Minibinder edits against a Bacteroidota host attachment protein

The target is a host attachment protein from Bacteroidota, possibly a single domain of it.

Target sequence: MKASIGVWIDKSQARIISPTEILDTIPSDIENRPRYEGEGKEYGRFGNQYMTLEKTKQHRLEHQEVQYLKRIFDVVKSFERIMIFGPAGIKNRLKQHLDGEHLTRGKVIDVVVAEKMTDNQLVAFVREYYAELDTK

Starting binder, 84 residues: HFSPAELARGRRQFVEAKAIVDRVRARFRAEGTWSLSAVAREVKRQLRAAGIDPEELRDFLRDNRPPGATPLIIPILQQAASDD

This is the structural model for those sequences.
Amino acid sequence: MKASIGVWIDKSQARIISPTEILDTIPSDIENRPRYEGEGKEYGRFGNQYMTLEKTKQHRLEHQEVQYLKRIFDVVKSFERIMIFGPAGIKNRLKQHLDGEHLTRGKVIDVVVAEKMTDNQLVAFVREYYAELDTK
Amino acid sequence: HFSPAELARGRRQFVEAKAIVDRVRARFRAEGTWSLSAVAREVKRQLRAAGIDPEELRDFLRDNRPPGATPLIIPILQQAASDD
């Protein structure tokens, strides 16, 4: 079993990457619908209904995000070192989730901003990251 | 679109930025602690001290990959330009 991985994560998908290859791709299933144009405009007229709809939508998105993070945990829980990278704030949510799990607590060694990469760039980055980390 | 002057400026800034990255990496290795986040934080500090705007350099590197823009150095510079 490979000991060290990188996790590319954005709100669409996570890529699980060893120093030699991409091991898995995990879709998020988080809805990315834009706000309905009328939603905010009708707030004052239908305040309770809008607030209830907004609350229900927020809970659904939060549930979808938690399920996404749990799916990632299930794939990465057996690795020894995890470096997380990606363009958006969800990488910080993944770190928080993994730090809260007994099996992965202490295994997230870095969380790094990164812009979109090709598959070859993903593998090369993870390889060079761990080569740098392990050099003395 | 980058003008010839903007390309020359970005290339000069990258040469200095790469030198900073390489020195900071070597220092953190010698101290026995490595973290890309910690390296990037110090690189950001040194870039600013040298008059290099980390965000300007990041924007240049999105479309321009000069020699030495390796898979490790680019993410370090991207992190250095971040508010994270």

The site combines a strand (D110 to V113), a loop bearing E115, and a helix presenting F125, E128, Y129, E132 and L133. It mixes hydrophobic side chains with acidic ones. Throughout, residues numbered above 100 are the target's and the rest are the binder's. All structures and outcomes here come from computation, not measurement. Each candidate is built on and compared with the incumbent, the best design so far.

1. The S37P/Q78K candidate honestly looks like a large step backward in predicted binding. In the incumbent, S37 in helix 2 hydrogen-bonds to D110, while Q78 in helix 4 rests against E115 and bonds to its backbone. The candidate cannot be placed reliably on the target. Proline has neither a hydroxyl nor a backbone NH to offer D110, which may matter, but the two edits are not separated here.

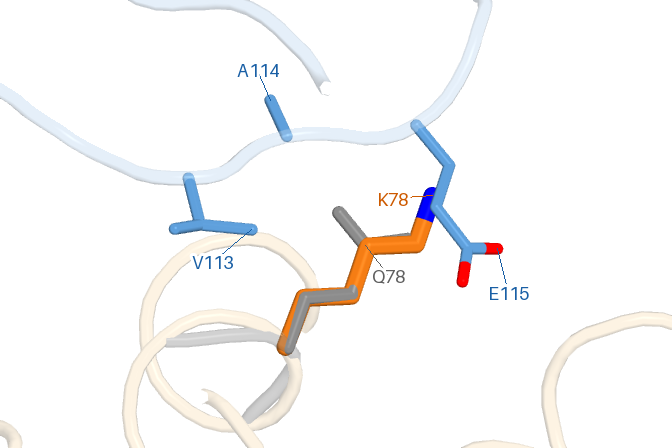
Q78K near target V113, A114 and E115, with the variant laid onto the earlier pose, the old side chain gray, the new one orange and target residues blue. In every panel, a dashed line is a polar contact in that particular model; the description keeps to bonds found in a majority of the models.

2. Our model estimates that R62K diminishes binding. Like arginine, lysine at this helix 3 position lies against E115 and forms a salt bridge with it. Elsewhere, L72 gains contact with Y129 but loses its backbone hydrogen bond to E128. Positive charge alone seems insufficient, and arginine's broader guanidinium group may suit the glutamate better.

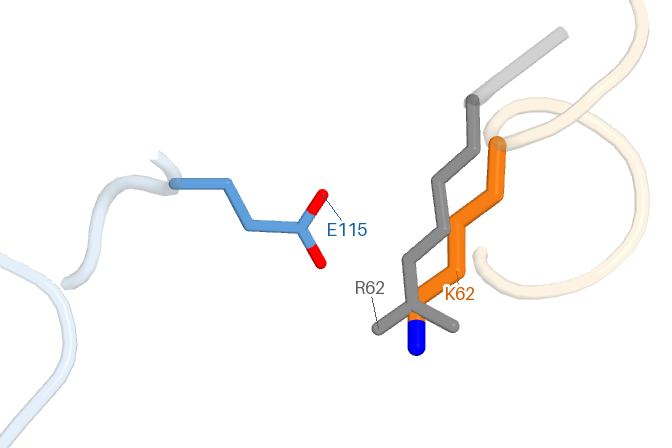
R62K beside target E115.

3. In this binder, R62Y is predicted to reduce binding. Tyrosine makes no lasting target contact, so the salt bridge and packing with E115 disappear. Q78 also loses its hold on E115, suggesting that R62 helps steady that part of the interface.

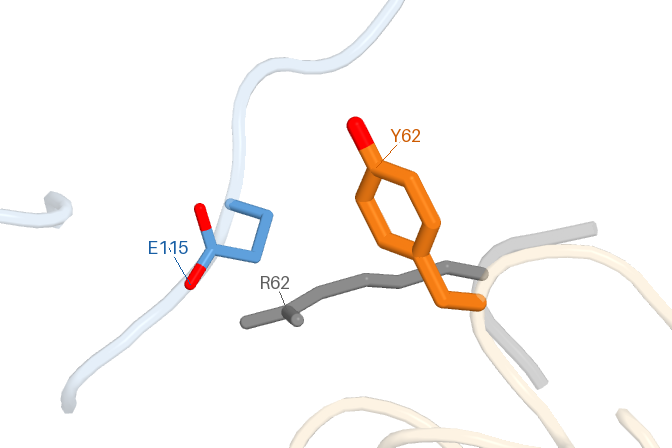
R62Y beside target E115.

4. With R25Y installed, the candidate is expected to be a far inferior binder. R25 in helix 1 forms a salt bridge with E132, which a neutral aromatic ring cannot reproduce. No dependable binding arrangement emerges, so this charge pair may be an important anchor.

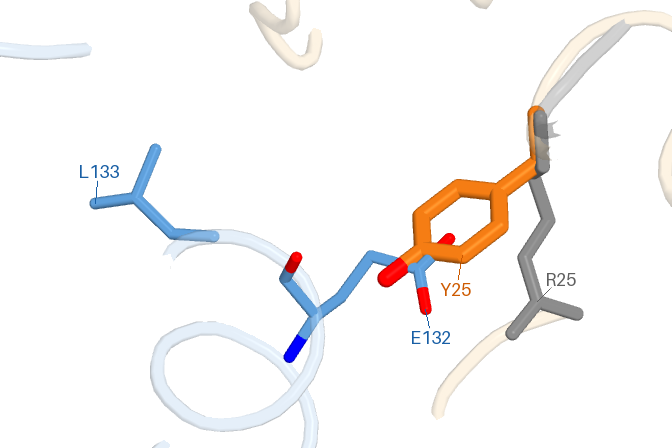
R25Y near target E132 and L133, with the variant overlaid on the earlier pose.

5. In the P75Y variant, the modelled interaction with the target is greatly weakened. P75 in helix 4 sits against F125, whereas with tyrosine the binder's placement becomes uncertain. The space probably cannot accommodate such a large ring.

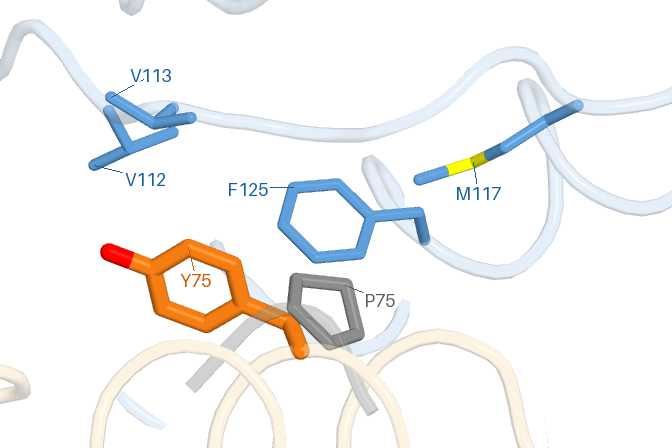
P75Y among target V112, V113, M117 and F125.

6. Consider S37T with T70S. Relative to the incumbent, predicted affinity is raised, and both edits carry forward. T37 gives up serine's hydrogen bond to D110 and only brushes D110, V111 and V112. Loop residue T70 grazes E128, while S70 has no consistent partner. L72 gains packing with Y129 and loses its backbone bond to E128. That same exchange accompanies the decline with R62K, so the contacts do not explain the gain, and neither edit can take sole credit.

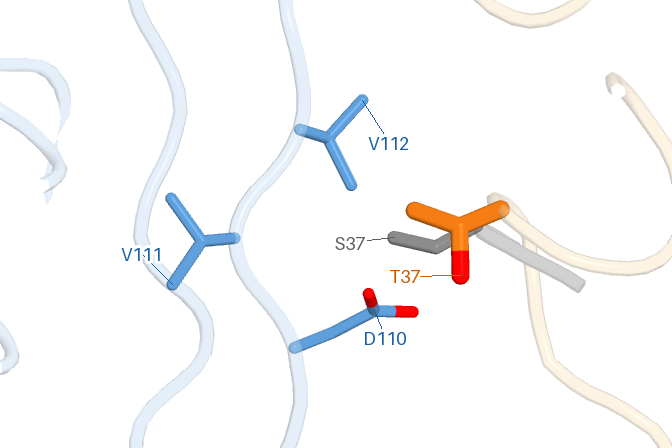
S37T alongside target D110, V111 and V112.

7. Frankly, the W34K candidate looks like a major setback in computed binding. The loop tryptophan spreads across Y129, E132 and L133, but lysine keeps only L133, and R29 stops packing against E132. Even beside an acidic residue, a broad aromatic surface appears more useful here than another positive charge.

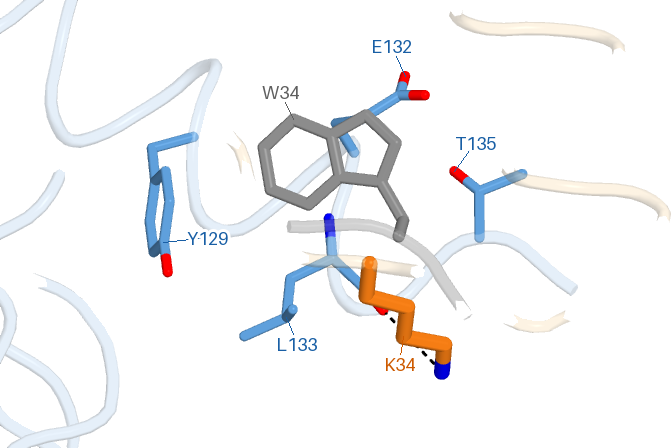
W34K near target Y129, E132, L133 and T135.

8. Our model estimates that S82L sharply diminishes binding. S82, in the loop at the binder's C terminus, lies against V113. Leucine is ordinarily a reasonable partner for valine, yet the candidate has no reliable docked position. The extra bulk may crowd the target strand.

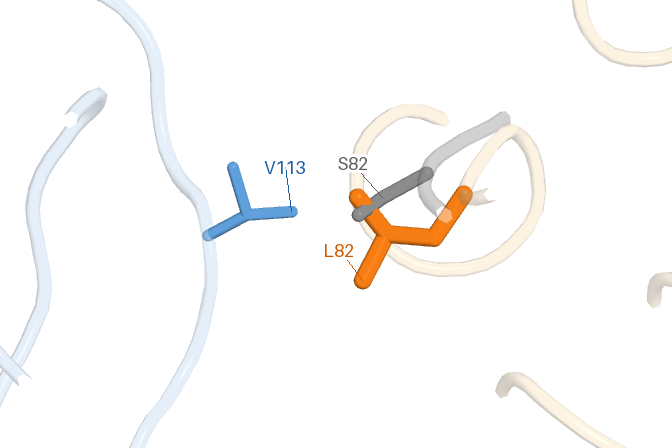
S82L beside target V113.

9. In this binder, L36F with R58K is predicted to reduce binding greatly. F36 in helix 2 retains leucine's contacts with V112, F125 and Y129, but the backbone hydrogen bond to D110 is gone. Position 58 in helix 3 only skims E115 with either side chain. The larger ring may push the backbone away from D110, although its effect is not isolated.

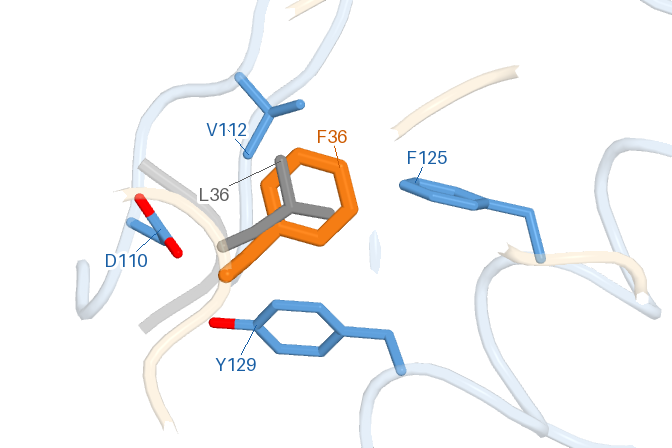
L36F among target D110, V112, F125 and Y129.

10. With A5E installed, the candidate is expected to be a roughly equivalent binder. Neither alanine nor glutamate at this helix 1 position engages the target steadily, which probably explains the indifference. The incumbent keeps A5.

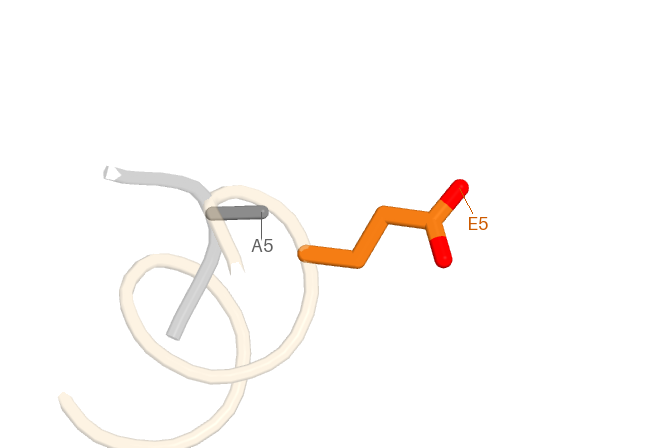
A5E, with no target residue near enough to draw.

11. In the S35T variant, the predicted interaction is strengthened, and this becomes the incumbent. Serine in this loop lightly touches D110, while threonine also reaches I109 and Y129, just as lightly. Its added methyl may fill a little space or restrain the loop between W34 and L36, though such faint contacts are thin evidence.

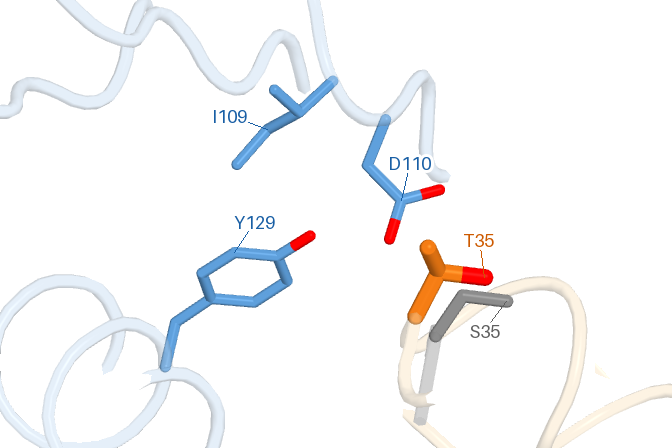
S35T near target I109, D110 and Y129.

12. Consider P75T. Computed affinity is raised relative to the incumbent, and the edit is kept. Threonine preserves the contact with F125 while its neighbours shift: P71 moves from A124 and E128 to Q121 and F125, and L72 leaves Y129. R62 also gains packing against E115. Unlike tyrosine, threonine is compact, and it may let helix 4 settle more favorably without proline's backbone constraint.

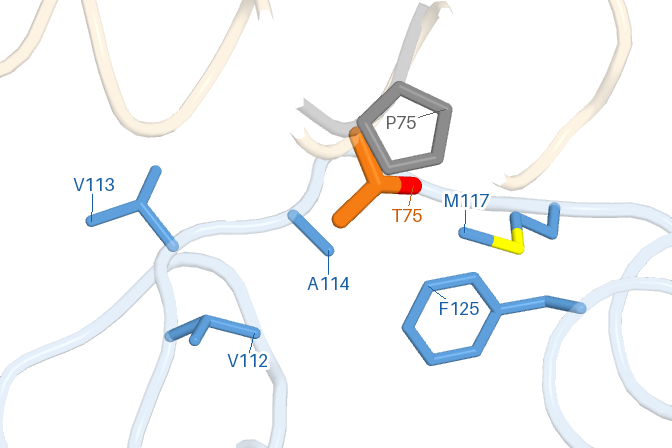
P75T among target V112, V113, A114, M117 and F125.

13. Q78K on its own honestly looks like a big step backward in predicted affinity. Lysine forms a salt bridge with E115 but gives up glutamine's packing and its hydrogen bond to the E115 backbone. Packing of R62 against E115 and of S82 against V113 also lapses. A well-placed amide seems worth more here than a complementary charge.

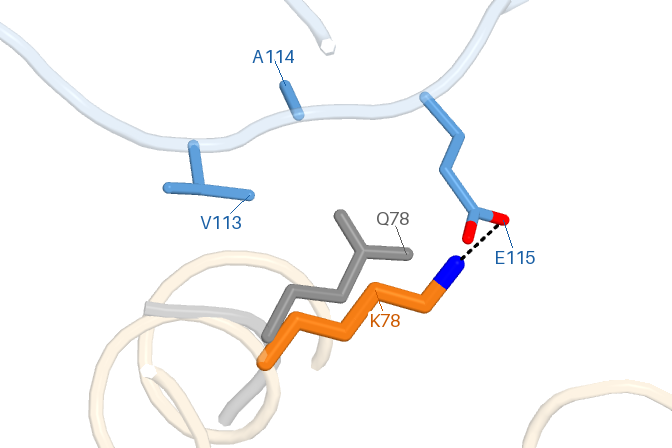
Q78K near target V113, A114 and E115.

14. Our model estimates that P71N strongly diminishes binding. Asparagine in helix 4 still meets Q121 and F125. T37 gains a hydrogen bond to the V111 backbone, while R62 loses packing with E115. These changes hardly explain so large a drop, and proline's rigid, nonpolar ring may be what matters.

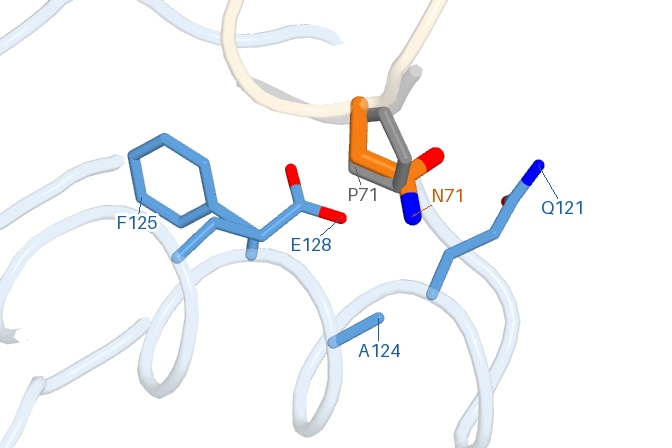
P71N near target Q121, A124, F125 and E128.

15. In this binder, L72I with Q78R greatly reduces modelled binding. Both lie in helix 4. I72 stays against F125 and E128 but loses the backbone hydrogen bond to E128, and R78 touches E115 without bonding to its backbone. R62 loses its packing and salt bridge with E115, and R29 its packing with E132. The blame cannot be divided, though the result fits a preference for glutamine at 78.

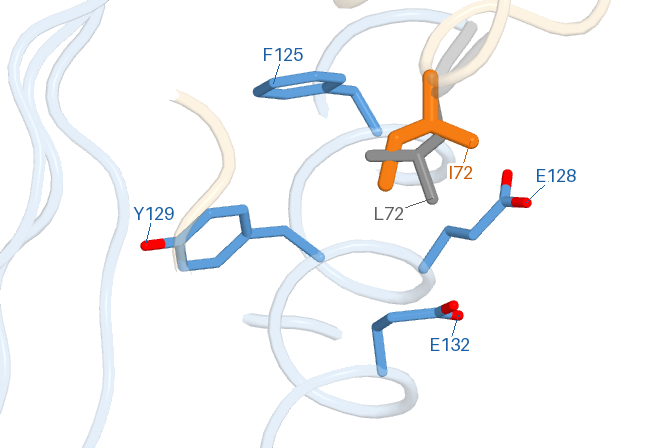
L72I among target F125, E128, Y129 and E132.

16. With R62Y installed in the present incumbent, the candidate is predicted to be a much poorer binder. This time tyrosine does lie against E115, but the salt bridge is again missing. Taken with R62K, this suggests that the position needs both arginine's charge and its shape.

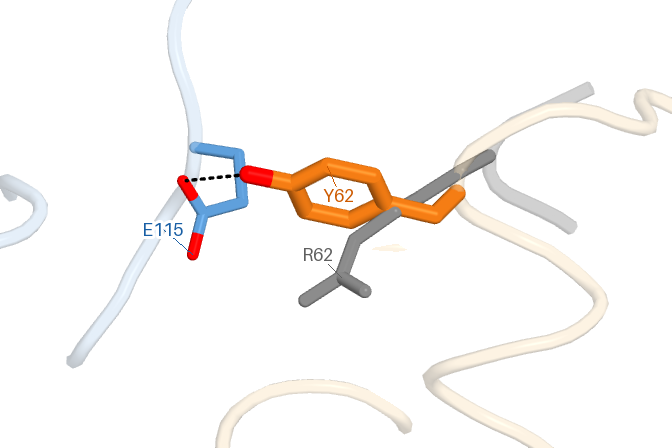
R62Y next to target E115.

17. In the T35G variant, the computed interaction is severely weakened. Glycine keeps a glancing contact with D110 but loses the one with I109, and R29 no longer packs against E132. Added loop flexibility is a plausible cause, consistent with threonine outperforming both serine and glycine.

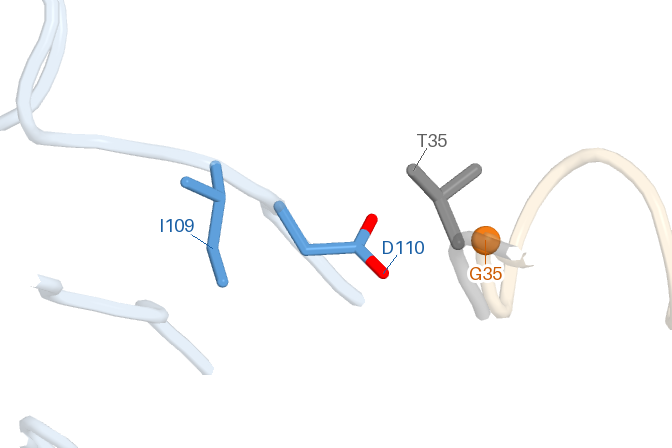
T35G near target I109 and D110.

The best design is candidate 12, which carries S35T, S37T, T70S and P75T and is predicted to bind far better than the start. In its confidently modelled interface, T37 hydrogen-bonds to D110 through both backbone and side chain, and L72 has its backbone bond to E128.

Final binder: HFSPAELARGRRQFVEAKAIVDRVRARFRAEGTWTLTAVAREVKRQLRAAGIDPEELRDFLRDNRPPGASPLIITILQQAASDD

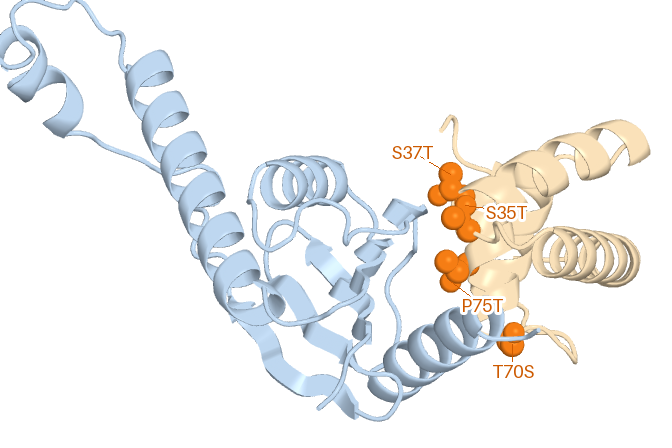
The final complex, with the target pale blue, the binder pale orange and side chains that differ from the start shown as orange spheres.

The predictions favor a binder that covers the target's hydrophobic residues with closely fitted side chains: W34 over Y129 and L133, L36 against V112, F125 and Y129, and P71, L72 and a compact T75 around F125. They favor arginines facing the acids, with R25 and R29 at E132 and R62 at E115. Glutamines at 78 and 79 supply hydrogen bonds to the backbone of E115 and V113, and a small serine suits 82. Threonine is preferred at 35, and also at 37 when paired with S70. The changes to avoid are bulk at 75 or 82 and probably 36, glycine at 35, asparagine at 71, loss of arginine at 25 or 62, and positive charge that displaces W34 or Q78.